Client: An aspartate on the target sits beside a cluster of phenylalanines, right where my nanobody is modelled to land. The target is a DUF952 domain-containing protein from Lacihabitans soyangensis.

Target sequence: MISLQMQWWLTTINSKMLYHVVKETHWNTFKKSNLYFSETFDTENFIHLSEASQIKGVLKRYYKNQNNLLILCIEKEKLTSDLIYEKATNNDYFPHLYGGLNINAISKIIKGTYLELIDIEL

Starting nanobody: EVQLVESGGGLVQAGGSLRLSCAASGSTSNINAMGWYRQAPGKQRVVVASILNNGRTSYSNSVKGRFTISRDNAKNTVYLQMNSLKPEDTAVYYCWLYKKGGGLYWGQGTQVTVSS

The two are predicted to dock like this:
Amino acid sequence: MISLQMQWWLTTINSKMLYHVVKETHWNTFKKSNLYFSETFDTENFIHLSEASQIKGVLKRYYKNQNNLLILCIEKEKLTSDLIYEKATNNDYFPHLYGGLNINAISKIIKGTYLELIDIEL
Amino acid sequence: EVQLVESGGGLVQAGGSLRLSCAASGSTSNINAMGWYRQAPGKQRVVVASILNNGRTSYSNSVKGRFTISRDNAKNTVYLQMNSLKPEDTAVYYCWLYKKGGGLYWGQGTQVTVSS
């Protein structure tokens, strides 16, 4: 019998979707181009992405009480930059995208406030 | 303000090679990334390759192993070596450049046509 921890891990690595939280004002500077770069890319050389289970934590840590937030829903297999899972906040592994996010990999954009998004089912 | 000028496009037979160049001029400080995208007739633009200022490269699956991106930092020039070309590589190839602080720029493009 596969442990619950192993079963969770297998489900996570087989997920086809990744997510990215961004303020609408930042997104608007890129939405008509072919590439998106996050606010932190200039200092880190990667874009922070999230699995569905990680979004609530990201919202609580960085976006609490903010309005005009977007969740970019991303098809993992369409990404053109290298995707590497690395240790980050709370010793969890987060998907880091080393390069720009090709916009054709984004299948859906969900807009809301922190309160509307914090318990969203992804 | 940054100006990007692509060159090196042309007509080539399948299996052949081309080398594209893209020179950046103007306000070229703080370049964080450069790369290429292409647009085939009637299709959306797609990213082909990128190179970061730390040398990390990335490629779309359709070109991995056939195309090589490289950069000459002293000349602010990015290159795309395209080998084993296929008819489906036929497109206008555009250079792009990302500056720290949010500036994304692109050129006017160079035509690549691969005949069967």

Consultant: That aspartate is D42, numbering sequentially along each chain rather than by an antibody scheme. It forms hydrogen bonds with the binder's N32, Y98 and the backbone of G101. The binder's Y98 also lies against the target's F30, F37 and F41, while its W96, L104 and V47 cover the target's L35. Every structure and outcome here is a computed prediction, untested by experiment.

Client: Is binding to the target enhanced by the G102A variant?

Consultant: No, it is predicted to be diminished. This CDR3 glycine only brushes the target's F30 and D42, and alanine makes no lasting contact. The binder's A33 gains the target's F37, but its Y98 loses F41 and its G101 loses the hydrogen bond to D42. The added methyl may unsettle the loop in this setting.

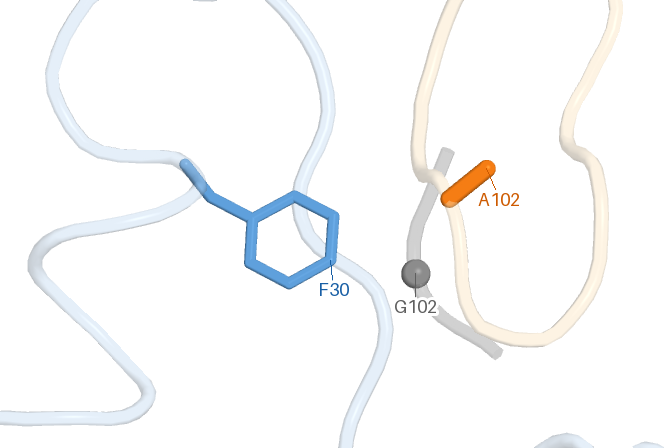
G102A near the target's F30, with the old side chain gray, the new one orange and target residues blue. Dashes in these pictures mark polar contacts in a single prediction; a bond that most other predictions lack is treated as absent in the text.

Client: Does Y98I strengthen or weaken the complex?

Consultant: It weakens it greatly in the prediction. The CDR3 tyrosine fits among the target's F30, F37 and F41 and hydrogen-bonds to D42, whereas the isoleucine variant cannot be placed reliably. Isoleucine is hydrophobic, but has neither the flat ring nor the hydroxyl.

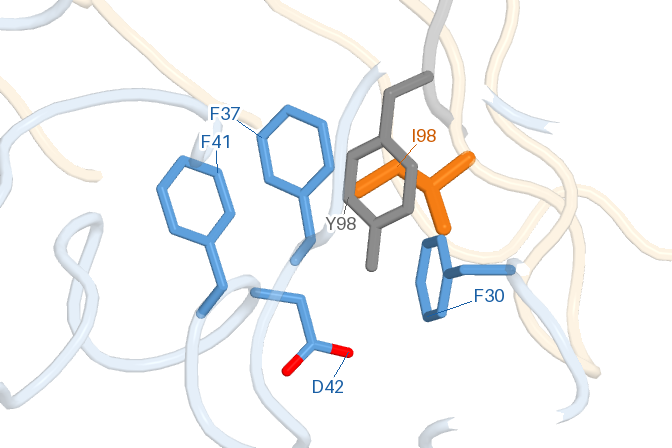
Y98I with the target's F30, F37, F41 and D42.

Client: Explain what L52F+L104N does to binding.

Consultant: It impairs predicted binding. L52 in CDR2 rests against the target's F41, and L104 in CDR3 against its L35; with both replaced, the docking is uncertain. Extra bulk at the first or a polar amide at the second could be responsible, and the pair doesn't separate them.

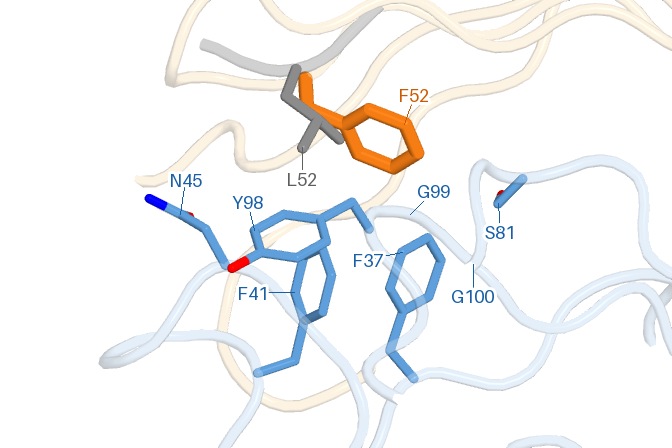
L52F, with the variant laid onto the earlier design's pose, among the target's F37, F41, N45, S81, Y98, G99 and G100.

Client: Is binding enhanced by Y98F?

Consultant: No, the prediction is sharply diminished, and the binder's placement becomes unreliable. Phenylalanine keeps the ring that meets the target's aromatic cluster and removes only the hydroxyl. That suggests the hydrogen bond to the target's D42 is central to what this tyrosine does.

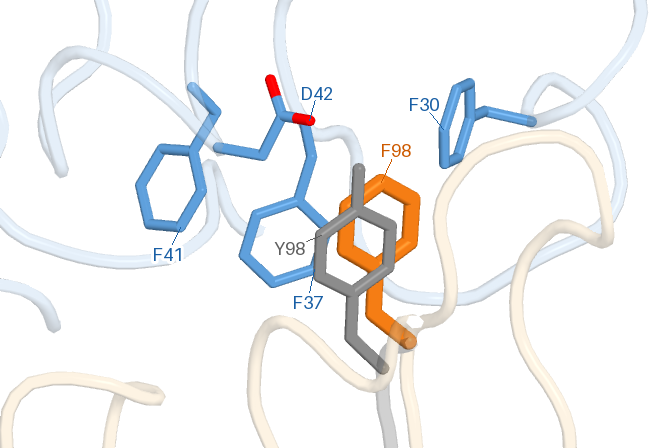
Y98F beside the target's F30, F37, F41 and D42.

Client: Does N32K strengthen or weaken the complex?

Consultant: It is predicted to strengthen it. The CDR1 asparagine touches the target's F41 and hydrogen-bonds to D42. Lysine gives up F41, lies along D42, and hydrogen-bonds to both the backbone of D42 and the target's N45. Its longer reach and positive charge plausibly suit this polar, acidic spot. The N32K design becomes the running best.

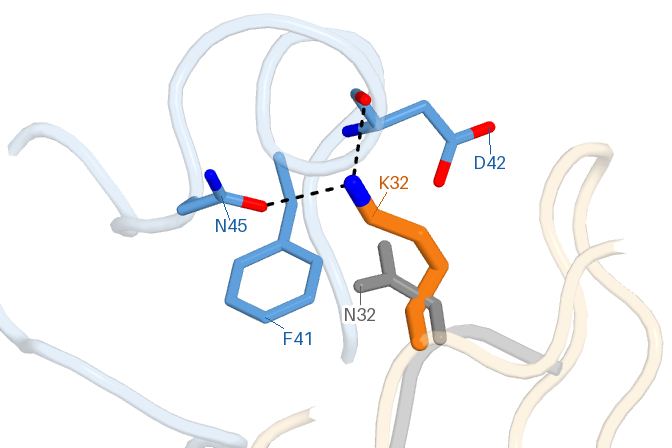
N32K with the target's F41, D42 and N45.

Client: Explain what N30G+G103L does on top of that.

Consultant: It enhances predicted binding. Neither position 30 in CDR1 nor 103 in CDR3 has a persistent contact with the target, before or after, so the contacts don't explain the gain. An effect on loop shape is possible, though neither mutation can take the credit alone. Both join N32K in the running best.

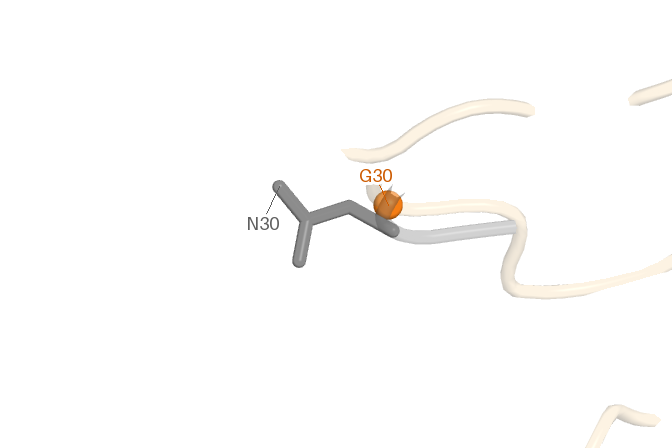
N30G, with no target residue close enough to be drawn.

Client: Is binding enhanced by L104S?

Consultant: No, it is expected to be much diminished. In the running best, this CDR3 leucine only grazes the target's S33, L35 and F37, yet with serine no dependable binding arrangement emerges. Even a light hydrophobic cover may matter there, or the leucine may support its own loop.

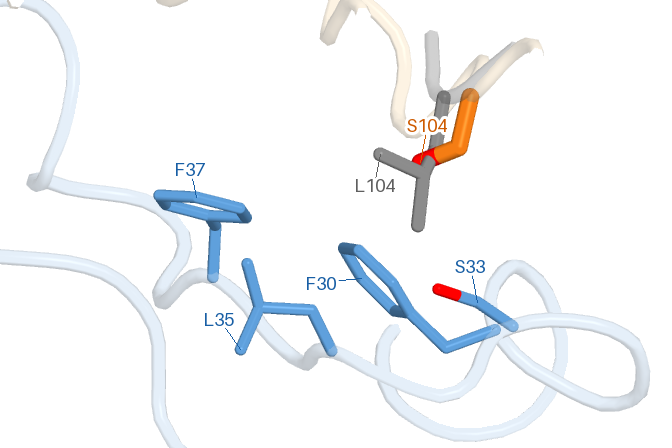
L104S near the target's F30, S33, L35 and F37.

Client: Does L104E strengthen or weaken the complex?

Consultant: It weakens the modelled complex severely, again leaving the docking unresolved. Glutamate has more reach than serine, but would bring a charge to the target's nonpolar L35 and F37. Together, the two results suggest that leucine's hydrophobic character is what counts.

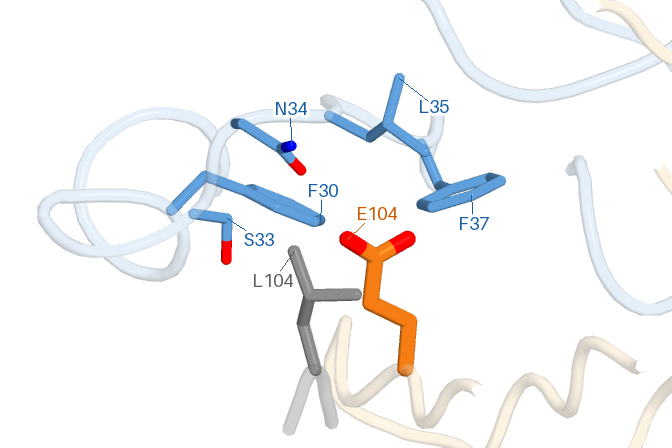
L104E near the target's F30, S33, N34, L35 and F37.

Client: Explain what Y98P does to binding.

Consultant: It impairs predicted binding heavily, with no trustworthy placement of the binder. Proline has neither tyrosine's reach into the target's phenylalanines nor a donor for D42, and it may also distort the CDR3 backbone.

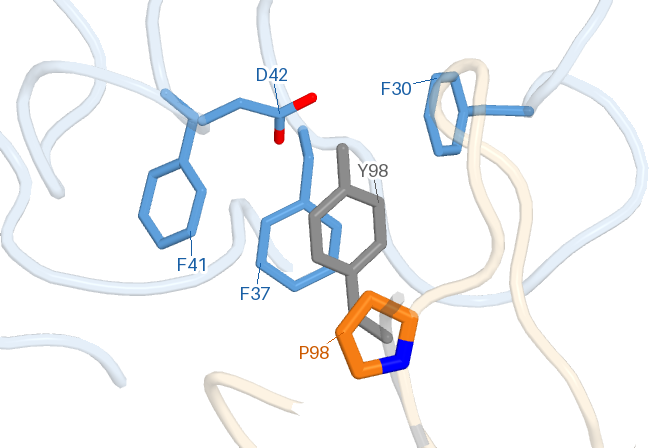
Y98P, with the variant laid onto the earlier design's pose, beside the target's F30, F37, F41 and D42.

Client: Is binding enhanced by Y98M?

Consultant: No, it is greatly diminished in the prediction, and the binding geometry is uncertain. Methionine is flexible and often sits well against aromatic rings, but it cannot replace tyrosine's hydrogen bond to the target's D42. Hydrophobic filling alone seems insufficient.

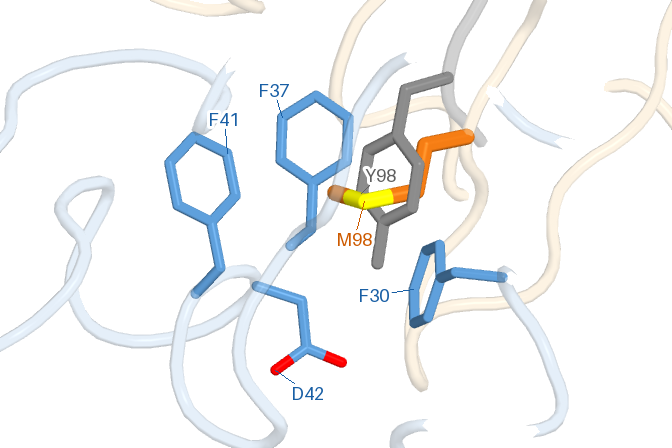
Y98M with the target's F30, F37, F41 and D42.

Client: Does Y59T strengthen or weaken the complex?

Consultant: It does neither, as modelled. Tyrosine and threonine at this CDR2 position both just skim the target's T80, so the large ring apparently adds little to the interface. The running best keeps Y59.

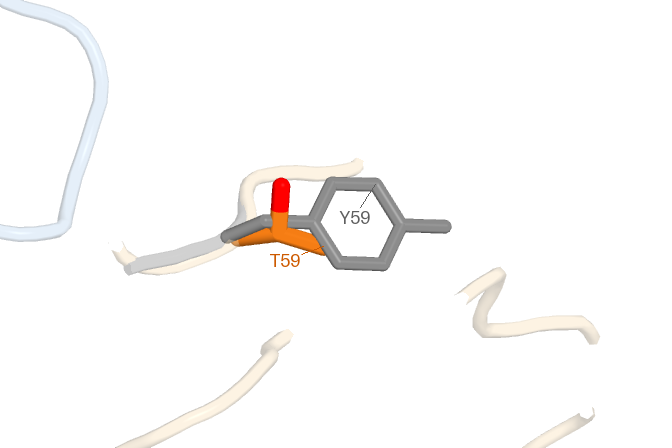
Y59T, with no target residue near enough to be drawn.

Client: Explain what G101E does to binding.

Consultant: It substantially impairs predicted binding. The backbone hydrogen bond from this CDR3 position to the target's D42 survives. However, the binder's Y98 no longer rests against D42, and its framework Y37 loses contact with the target's N34. A carboxylate near D42 may be repelled, or the loop may need glycine's flexibility.

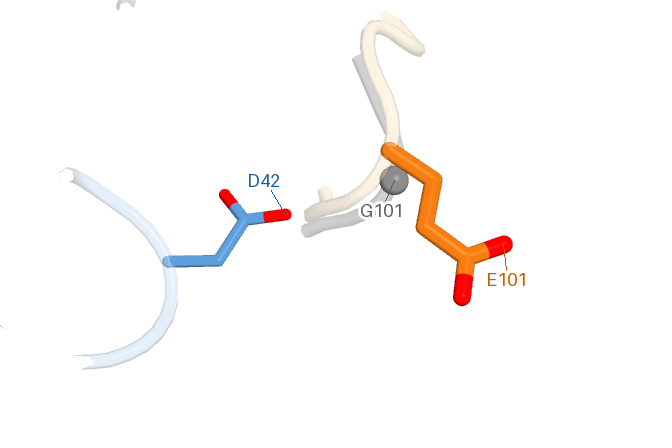
G101E beside the target's D42.

Client: Is binding enhanced by K32L?

Consultant: No, it is computed to be diminished. Leucine in CDR1 touches the target's F41 and D42, but forfeits lysine's hydrogen bonds to the D42 backbone and N45. Polar bonding appears to be worth more here than added hydrophobic contact, so K32 stays.

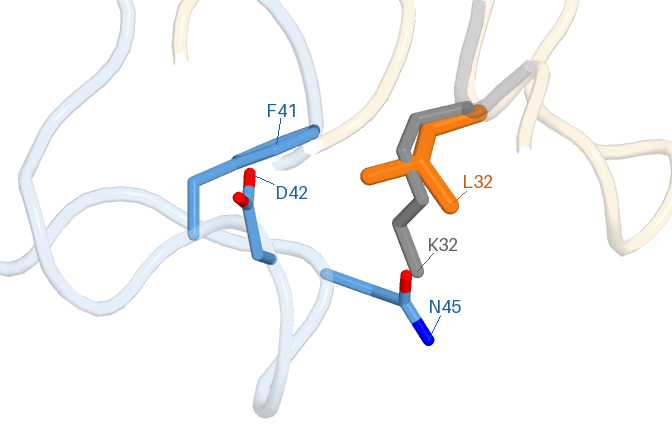
K32L with the target's F41, D42 and N45.

Client: Does R56K+Y98F strengthen or weaken the complex?

Consultant: It weakens it greatly in the model, and the binder cannot be positioned with confidence. In the running best, R56 of CDR2 forms a salt bridge with the target's D82 and leans on the target's own Y98. Lysine keeps the charge without arginine's flat end group. But removing the hydroxyl from the binder's Y98 is already very costly alone, so this says little about R56K.

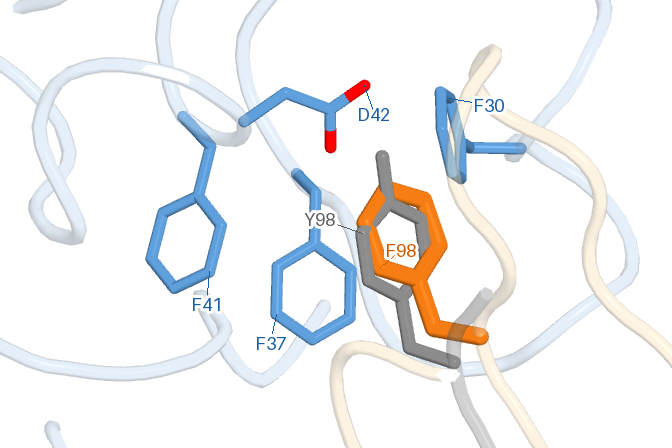
Y98F among the target's F30, F37, F41 and D42.

Client: Explain what S58V does to binding.

Consultant: It impairs predicted binding by a wide margin. Valine keeps this CDR2 serine's contact with the target's S81, and the binder's Y37 even gains a hydrogen bond to the backbone of the target's N34, so the contacts don't account for the drop. A branched, nonpolar group may suit the polar stretch from T80 to D82 less well than a small hydroxyl.

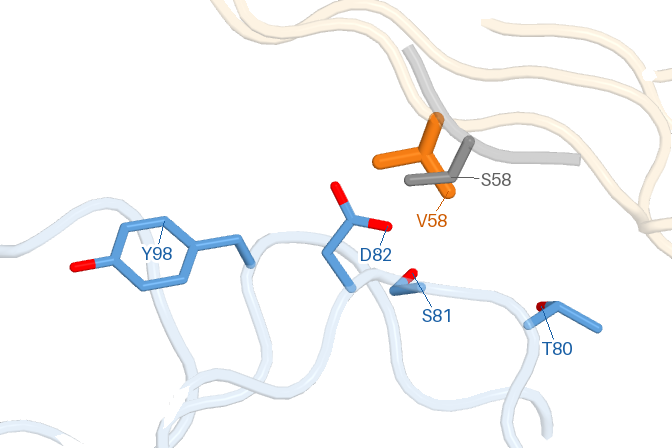
S58V with the target's T80, S81, D82 and Y98.

Client: Is binding enhanced by G102A, this time on the running best?

Consultant: Yes, it is predicted to be enhanced. The glycine has only glancing contact with the target's T29, F30 and D42, whereas alanine settles against F30. The binder's S58 also gains a hydrogen bond to the backbone of the target's T80. The same mutation hurts the starting design, so N30G, N32K and G103L, singly or together, presumably change how CDR3 presents the methyl. G102A joins the running best.

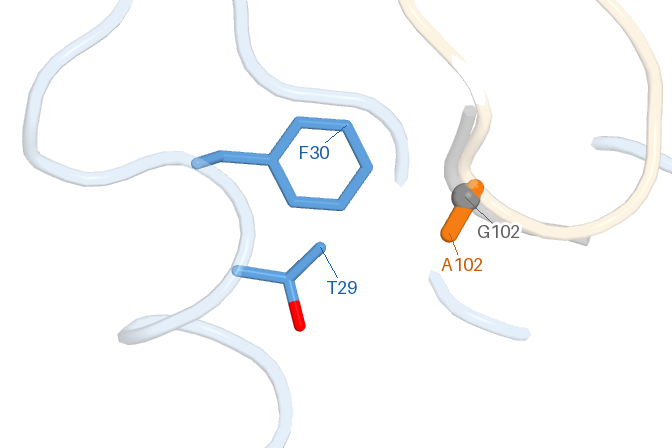
G102A near the target's T29 and F30.

Client: Does S58H+W96L strengthen or weaken the complex?

Consultant: It weakens the predicted complex greatly, and the binder shifts. Histidine in CDR2 trades serine's contacts with the target's T80 and S81 for a hydrogen bond to D82 and contact with the target's Y98. In CDR3, leucine hardly reaches the target's L35 and F37, which tryptophan covers.

In the new position, the binder's Y37 leaves the target's N34 to hydrogen-bond with S81 and the G100 backbone, and the binder's Q44 meets T80. Meanwhile its K32 loses the hydrogen bonds to D42 and N45. The new contacts apparently don't compensate, though neither mutation can be blamed alone.

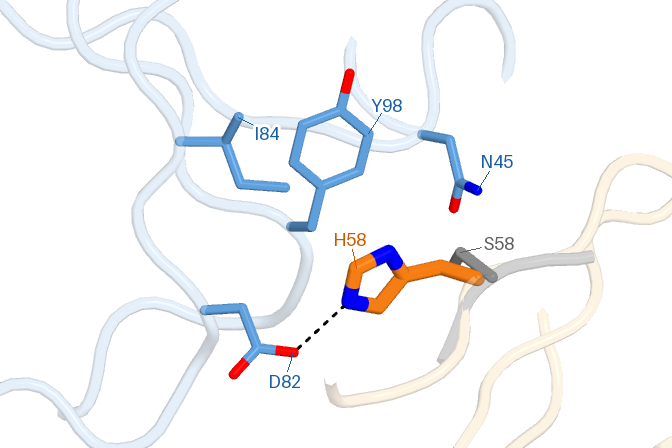
S58H, with the old binder laid onto the new pose, near the target's N45, D82, I84 and Y98.

Client: Explain what Y98D+G101H does to binding.

Consultant: It impairs predicted binding drastically, leaving no credible docking. Both CDR3 positions hydrogen-bond to the target's D42 in the running best. Aspartate removes the ring from the phenylalanine cluster and would set one acid near another, while histidine adds bulk in place of glycine. Either could be enough.

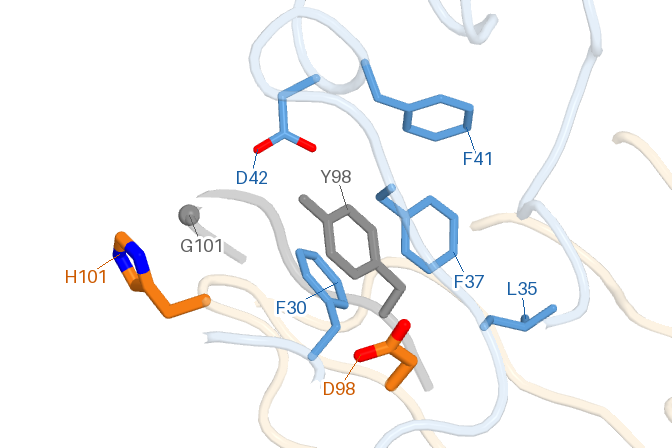
Y98D+G101H with the target's F30, L35, F37, F41 and D42.

Client: Which design comes out best overall?

Consultant: The one carrying N30G+N32K+G102A+G103L. Its predicted binding is far better than the starting design's, and its interface is modelled with confidence.

Final sequence: EVQLVESGGGLVQAGGSLRLSCAASGSTSGIKAMGWYRQAPGKQRVVVASILNNGRTSYSNSVKGRFTISRDNAKNTVYLQMNSLKPEDTAVYYCWLYKKGALLYWGQGTQVTVSS

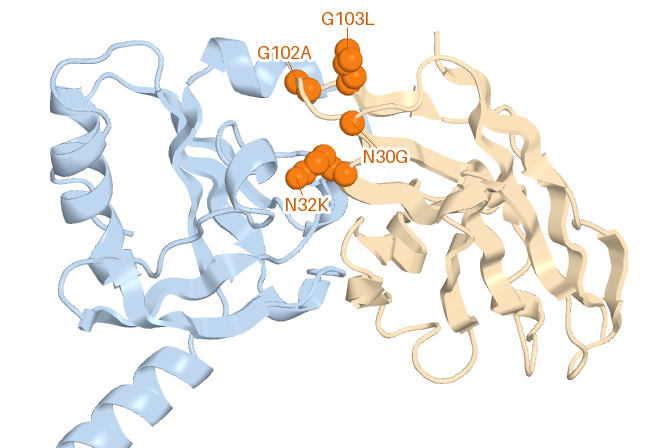
The whole final complex, with the target pale blue, the binder pale orange and the side chains that differ from the start as orange spheres.

Client: So what does this target want from a binder?

Consultant: Above all, the predictions favor tyrosine at binder position 98, with its ring among the target's F30, F37 and F41 and its hydroxyl on D42. Every replacement tried fares far worse, even phenylalanine. Around it they favor lysine at 32, bonding to the target's D42 and N45, and glycine at 101, whose backbone also meets D42. Alanine at 102 adds contact with the target's F30, but its benefit is seen only with the other three mutations present.

The target's L35 and F37 appear to want hydrophobic cover, supplied by the binder's L104 and W96, with V47 also on L35. On the polar side, the modelled interface has a small serine at 58 against the target's T80 and S81, and arginine at 56 paired with D82. The binder's framework takes part too, with Y37 and R45 on the target's N34 and W106 on S33. Of these supporting residues, only L104 and S58 are changed in isolation, while position 59 tolerates threonine.

The predictions argue against losing the tyrosine at binder position 98, placing an acid at 101, putting polar or charged side chains at 104, and using leucine at 32 or valine at 58.